# Nanobody edits against S-adenosylhomocysteine hydrolase

Target, S-adenosylhomocysteine hydrolase from Pseudomonadota: MKLEDRMSRSIKQRAGVVVLRSDFADMASDSQIGRVLARFVDDGMLVRVSKGAFAKTRINKFTGRPSPAGTLEAIAAELFRKLKISVEPSALVAEYNNGKSTQIPMGATVNTGRRRITRKVIVGSSTLMYEKDLRRTEV

Starting nanobody, numbered sequentially along the chain: QLQLVESGGGLVQAGGSMRLSCAASGSVSYAVFGWHRQAPGKQRELVAAILGDQTDYDDSVKGRFTISRDNTKNTVYLQMNSLKVEDTAVYYCARYKTASSPDDYWGQGTQVTVSS

Predicted complex (target, then binder):
Amino acid sequence: MKLEDRMSRSIKQRAGVVVLRSDFADMASDSQIGRVLARFVDDGMLVRVSKGAFAKTRINKFTGRPSPAGTLEAIAAELFRKLKISVEPSALVAEYNNGKSTQIPMGATVNTGRRRITRKVIVGSSTLMYEKDLRRTEV
Amino acid sequence: QLQLVESGGGLVQAGGSMRLSCAASGSVSYAVFGWHRQAPGKQRELVAAILGDQTDYDDSVKGRFTISRDNTKNTVYLQMNSLKVEDTAVYYCARYKTASSPDDYWGQGTQVTVSS
């Protein structure tokens, strides 16, 4: 079975939307895996969302075109869980959920707490935003 | 340059079957392909799409049409069963643009005419 077919089968069988380059480390060399992943991106089977990280695509039922199989929020949450990176809701989301603000949060923002996270995460035209724990946070 | 060539269209009686083929000059395994149709005086509409093992269909053709591919022949198919007069259209094969491929690729189209 060709490496491309093995990797495609693995992607199909995995739960969730996020695919990491490291998910295939036992299958081939890093350069071979990278070439296959780049081909999958070129073909529209995957989209690149972060360094070494990809998302599955789905068929857009109106256009037939490939689109990310999740929102920025969902993909970022799954990515951070797979990378074992803890993040918290943004201050705006926390205030909205607690009834302290009527401002509906817009965009995807996560609170990094005391951790320094500089990873760029992009899904479609949307970029994940980070807020530092420099403001008073209500518990 | 990717090239797409449709074949298999023609005249068929209502209730009949027909298979359209879209021969691609490159791999069909992982790219997204779609069949579209355009009836006279109407906008071109998506009929079916295939992405890996995923398929999706317009509601008007569900259960009657099947999109498939043969990776060894670099060919995408549209099997059309229980054809109706309203299926009469020019059918186009498409491979859609991606981040790395900035253009859609379309075939020239093949006429399907369903007679009562």

All structures and binding outcomes described here were computed rather than measured.

## p.Lys97Gly and p.Ser100Tyr

This pair of CDR3 edits scored far above the starting design and was carried forward. Binder Ser100 had hydrogen-bonded to target Asp42, whereas Tyr100 lay against target Val41, a nonpolar partner suited to an aromatic ring. Position 97 only grazed the target as either lysine or glycine.

Elsewhere, binder Tyr30 and Pro102 gained backbone hydrogen bonds to target Met45 and Arg65, respectively. Binder Leu46 left target Gly64, and binder Thr98 lost its bond to the Asp42 backbone. Glycine may have let the loop settle differently, but neither edit was tested alone.

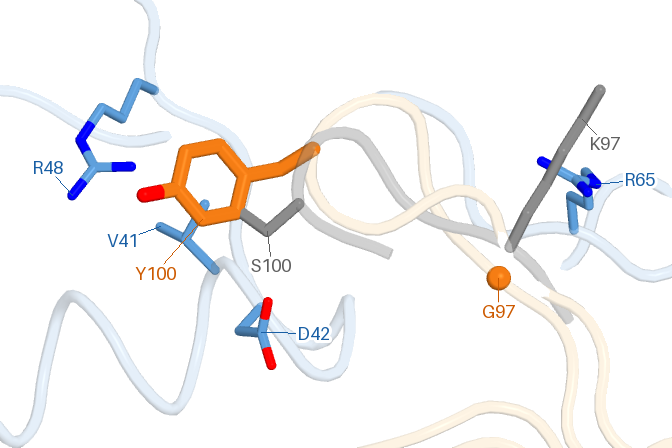
p.Ser100Tyr and p.Lys97Gly, with old side chains in gray, new in orange, and target Val41, Asp42, Arg48 and Arg65 in blue. These views use one predicted model apiece and draw its polar contacts as dashes; the text follows the consensus of the predictions, so the two can differ.

## p.Thr98Ser

The p.Thr98Ser variant scored above the best design so far and replaced it. In CDR3, Thr98 had rested on target Pro66, while Ser98 recovered the hydrogen bond to the backbone of target Asp42. Serine keeps the hydroxyl without the methyl branch, which probably made that bond easier to form.

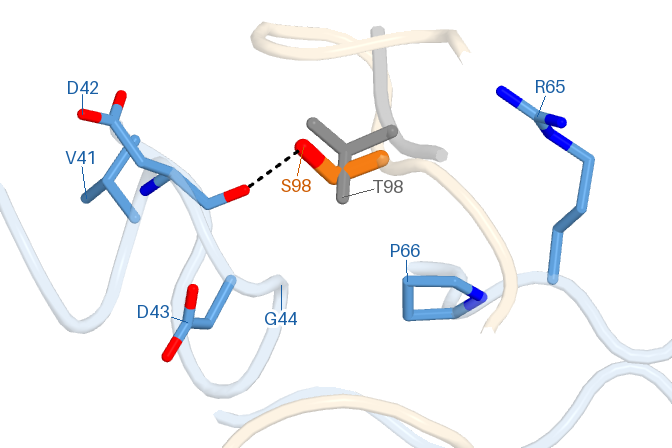
p.Thr98Ser beside target Asp42, Asp43 and Pro66.

## p.Thr55Val and p.Ser98Ile

Together these edits scored far below the best design so far and were dropped. The binder could not be placed reliably on the target. Its Thr55, in CDR2, had only brushed target Ile59, while Ser98 had bonded to the backbone of target Asp42. Bulky isoleucine, with no hydroxyl, seemed the likelier cause, though it was not isolated.

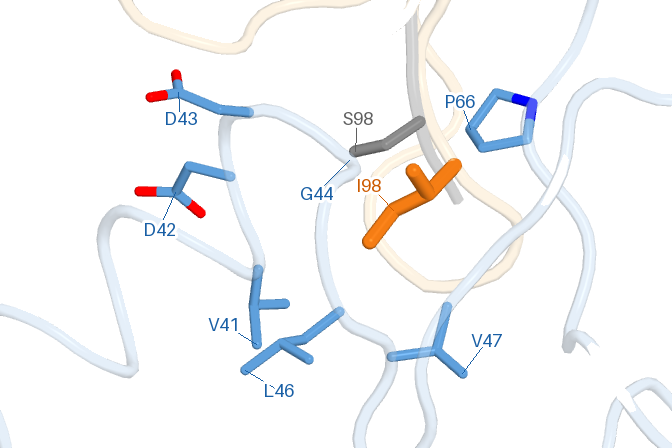
p.Ser98Ile among target Val41, Asp42, Gly44 and Pro66.

## p.Leu51Trp and p.Gln54Tyr

With these two aromatic residues in CDR2, the variant scored far below the best design so far. Binder Leu51 had fitted against target Thr57, Arg58 and Ile59, and binder Gln54 had touched Arg58 and hydrogen-bonded to the Thr57 backbone. No dependable complex emerged, perhaps because one or both rings crowded this stretch.

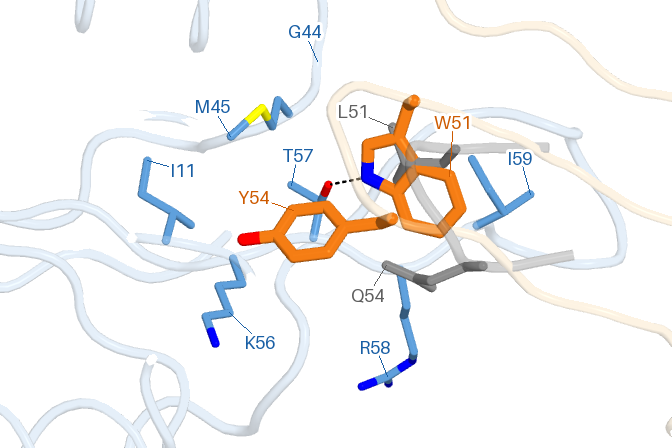
p.Leu51Trp and p.Gln54Tyr near target Thr57, Arg58 and Ile59.

## p.Gln54Glu, p.Tyr100Asn and p.Asp104Ala

The triple edit scored far below the best design so far, and its position on the target was uncertain. Beforehand, binder Tyr100 had lain against target Val41, Val47 and Arg48 and bonded to the Arg48 backbone, while binder Asp104 had formed a salt bridge with target Arg65. Asparagine lacks tyrosine's reach, alanine cannot pair with a charge, and glutamate lacks the hydrogen-bond donor of the Gln54 side chain. Their separate effects were not resolved.

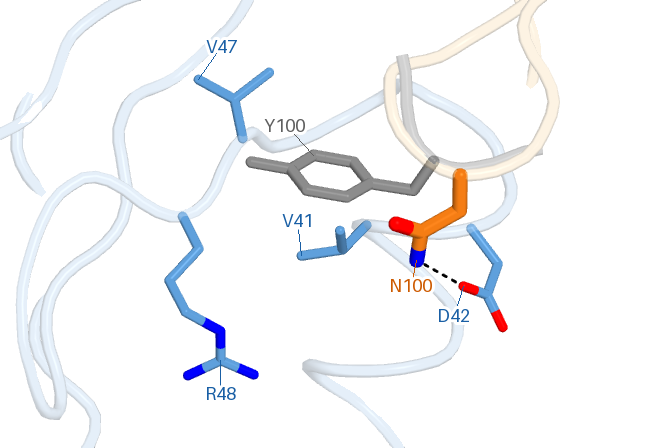
p.Tyr100Asn with target Val41, Asp42, Val47 and Arg48.

## p.Gln54Thr and p.Arg95Lys

This variant scored far below the best design so far. The shorter Thr54 in CDR2 lost the contacts with target Thr57 and Arg58 and scarcely reached Ile59. In CDR3, Lys95 kept the salt bridge to target Asp43. The contacts thus pointed to position 54, although lysine may also have been an imperfect substitute for arginine.

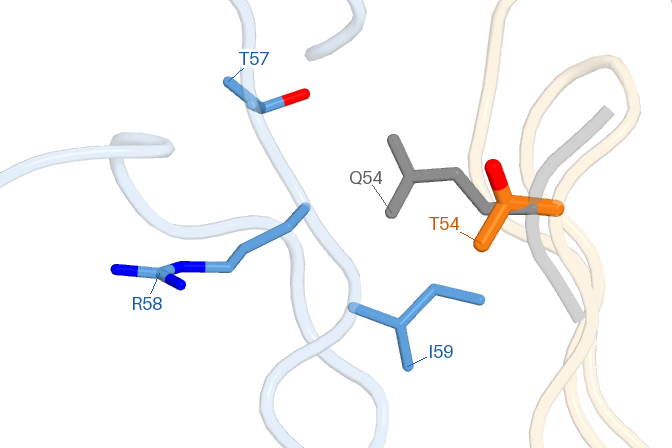
p.Gln54Thr alongside target Thr57, Arg58 and Ile59.

## p.Ala31Lys and p.Ile50Trp

Enlarging both residues gave a variant that scored far below the best design so far. Ala31 in CDR1 had sat against target Asp43, and Ile50 in CDR2 had lightly touched target Ile59. Lysine might seem a good partner for aspartate, but either larger side chain may have lacked room. The complex was too uncertain to show which.

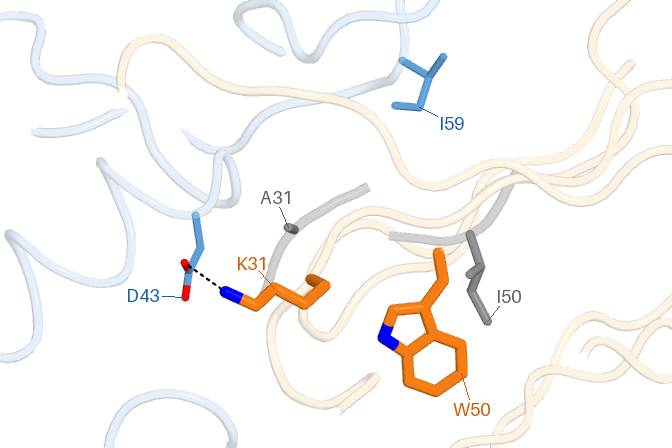
p.Ala31Lys and p.Ile50Trp with target Asp43 and Ile59.

## p.Gly52Leu, p.Ala99Val and p.Ser101Arg

These edits scored above the best design so far, and all three were kept. In CDR2, Gly52 had made no lasting contact, whereas Leu52 reached target Lys12 and Met45, whose long side chains offer nonpolar surface. In CDR3, Arg101 turned a glancing contact with target Asp42 into a salt bridge.

Binder position 99 had no stable target contact before or after, and binder Asp53 lost its packing and salt bridge with Lys12. The new contacts plausibly outweighed that loss, but no single edit could be credited.

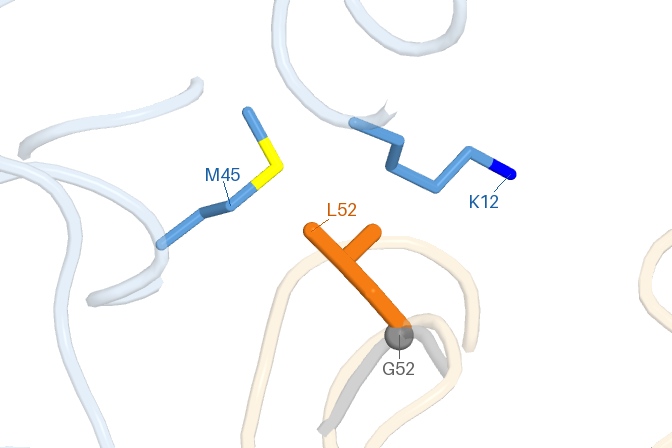
p.Gly52Leu beside target Lys12 and Met45.

## p.Leu51Phe

On its own, p.Leu51Phe scored far below the best design so far. Leucine had nestled against target Thr57, Arg58 and Ile59, and with phenylalanine no convincing arrangement was found. Both are hydrophobic, so the size or flat shape of the ring was the probable obstacle, consistent with the earlier tryptophan variant.

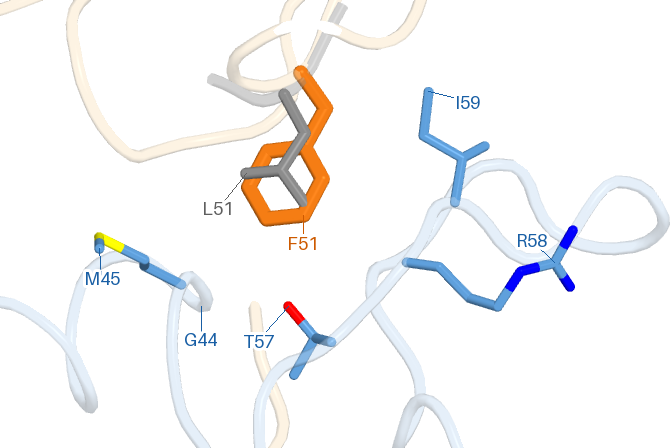
p.Leu51Phe among target Met45, Thr57, Arg58 and Ile59.

## p.Ile50Arg and p.Arg95Gln

The combination scored far below the best design so far and yielded no trustworthy complex. Neutral glutamine could not replace the salt bridge from binder Arg95 to target Asp43. Binder Ile50 had hardly touched target Ile59, but a charge there might have disturbed the nanobody's own packing.

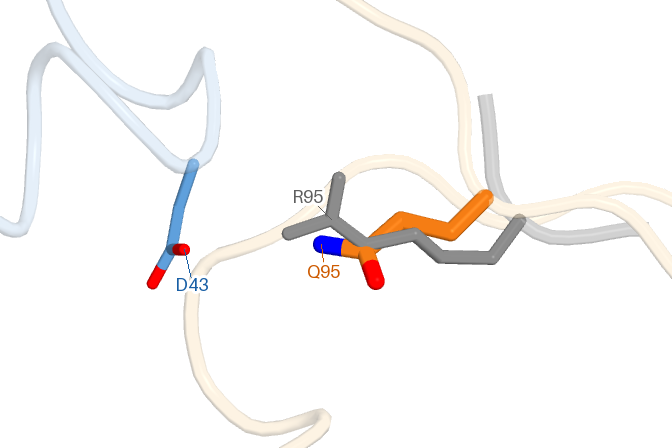
p.Arg95Gln with target Asp43.

## p.Leu52Gly, p.Gln54Glu and p.Arg101Ser

Two reversions combined with p.Gln54Glu scored far below the best design so far, leaving the binding geometry unresolved. The reversions removed the side chains that had met target Lys12, Met45 and Asp42. Binder Gly52 and Ser101 had been tolerated in earlier designs, however, so those lost contacts did not fully explain the drop.

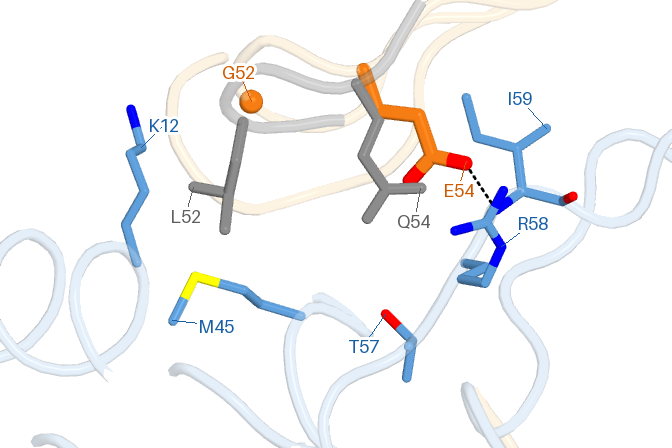
p.Gln54Glu and p.Leu52Gly near target Lys12, Met45, Thr57 and Arg58.

## p.Gln54Glu

Alone, p.Gln54Glu scored about level with the best design so far and was not kept. Glu54 stayed against target Arg58 and hydrogen-bonded to the backbone of Ile59 instead of Thr57, while binder Asp53 regained its salt bridge with target Lys12. This suggested that the earlier drops involving Glu54 came from the accompanying edits, or from their combination with it.

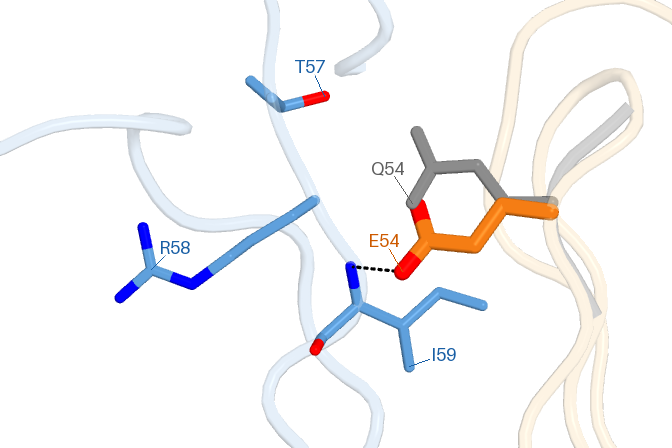
p.Gln54Glu alongside target Thr57, Arg58 and Ile59.

## p.Arg95Gly and p.Ser98Ile

With these CDR3 edits, the variant scored far below the best design so far and had no well-defined placement. They removed the arginine that had paired with target Asp43 and the serine that had bonded to the backbone of target Asp42. Either loss could have contributed, as could the bulk of isoleucine.

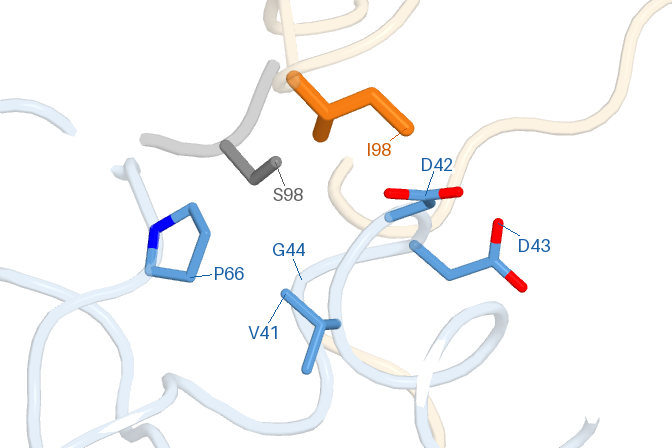
p.Ser98Ile near target Asp42, Asp43, Gly44 and Pro66.

## p.Tyr30Phe

This CDR1 edit scored about the same as the best design so far, so Tyr30 stayed. Phe30 kept the contacts with target Glu4, Ser8, Phe40, Asp43 and Met45, including the backbone bond to Met45. It lost the hydrogen bond to target Asp5 but reached Arg39, and binder Asp53 paired with target Lys12. The hydroxyl therefore appeared dispensable.

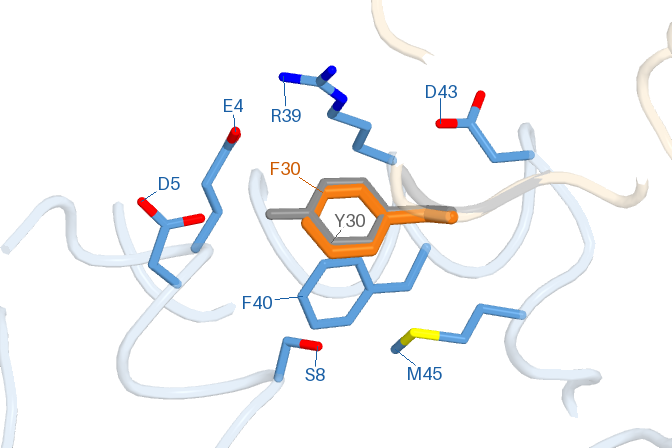
p.Tyr30Phe among target Glu4, Asp5, Ser8, Arg39, Phe40 and Met45.

## p.Ser27Thr and p.Gly97Asp

This pair scored far below the best design so far and was discarded. In CDR1, Thr27 lost the faint contact of Ser27 with target Arg39. In CDR3, Asp97 skimmed target Asp42 and Pro66, bringing like charges close.

Binder Tyr30 and Ser98 lost their bonds to the target backbone, and binder Val32 left target Ile59. New contacts from binder Leu46, Asp53 and Val99 to target Gly64, Lys12 and Val47, respectively, did not compensate. Repulsion or lost glycine flexibility may have shifted the loop, though Asp97 was not tested alone.

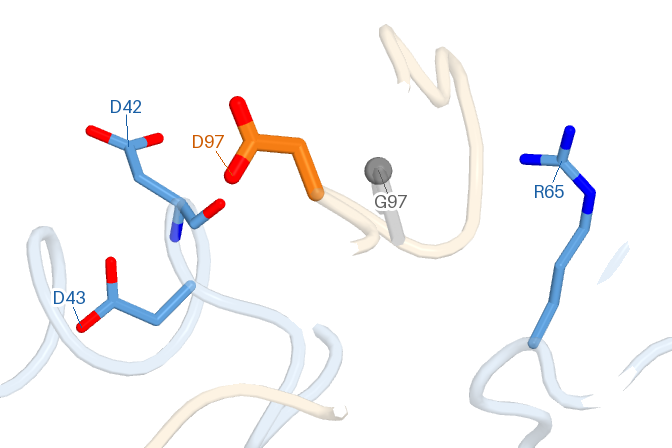
p.Gly97Asp with target Asp42, Asp43 and Arg65.

## The final design and what the target wants

The overall best design carried p.Gly52Leu, p.Lys97Gly, p.Thr98Ser, p.Ala99Val, p.Ser100Tyr and p.Ser101Arg. It scored far above the start, with a confidently predicted interface.

Final sequence: QLQLVESGGGLVQAGGSMRLSCAASGSVSYAVFGWHRQAPGKQRELVAAILLDQTDYDDSVKGRFTISRDNTKNTVYLQMNSLKVEDTAVYYCARYGSVYRPDDYWGQGTQVTVSS

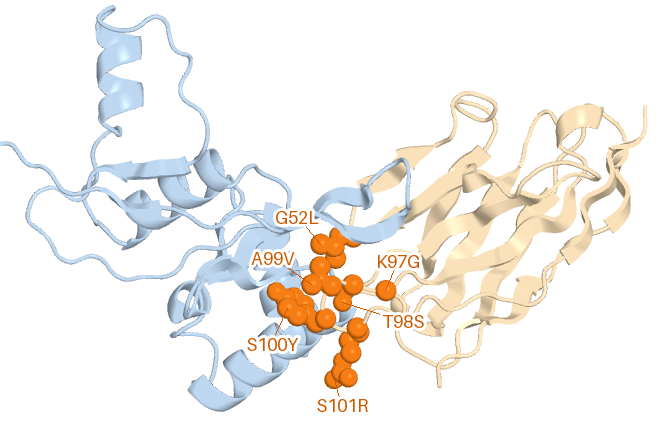
The final complex, with the target in pale blue, the binder in pale orange and side chains that differ from the start as orange spheres.

In CDR3, the predictions favored complementary charges: binder Arg95 and Arg101 against target Asp43 and Asp42, and binder Asp104 against target Arg65. They also favored glycine at 97, a small hydroxyl side chain at 98, and tyrosine at 100 against target Val41 and Arg48.

In CDR1, either tyrosine or phenylalanine suited position 30, next to a small Ala31. In CDR2, the predictions favored leucine at 51 against target Thr57 to Ile59, leucine at 52 against target Lys12 and Met45, and a polar side chain at 54 long enough to reach the target backbone.

The clearest thing to avoid was an aromatic ring at binder position 51. Variants with larger residues at 31 or 50, threonine at 54, aspartate at 97, isoleucine at 98 or a replacement for Arg95 were also disfavored, although that evidence came only from combined edits.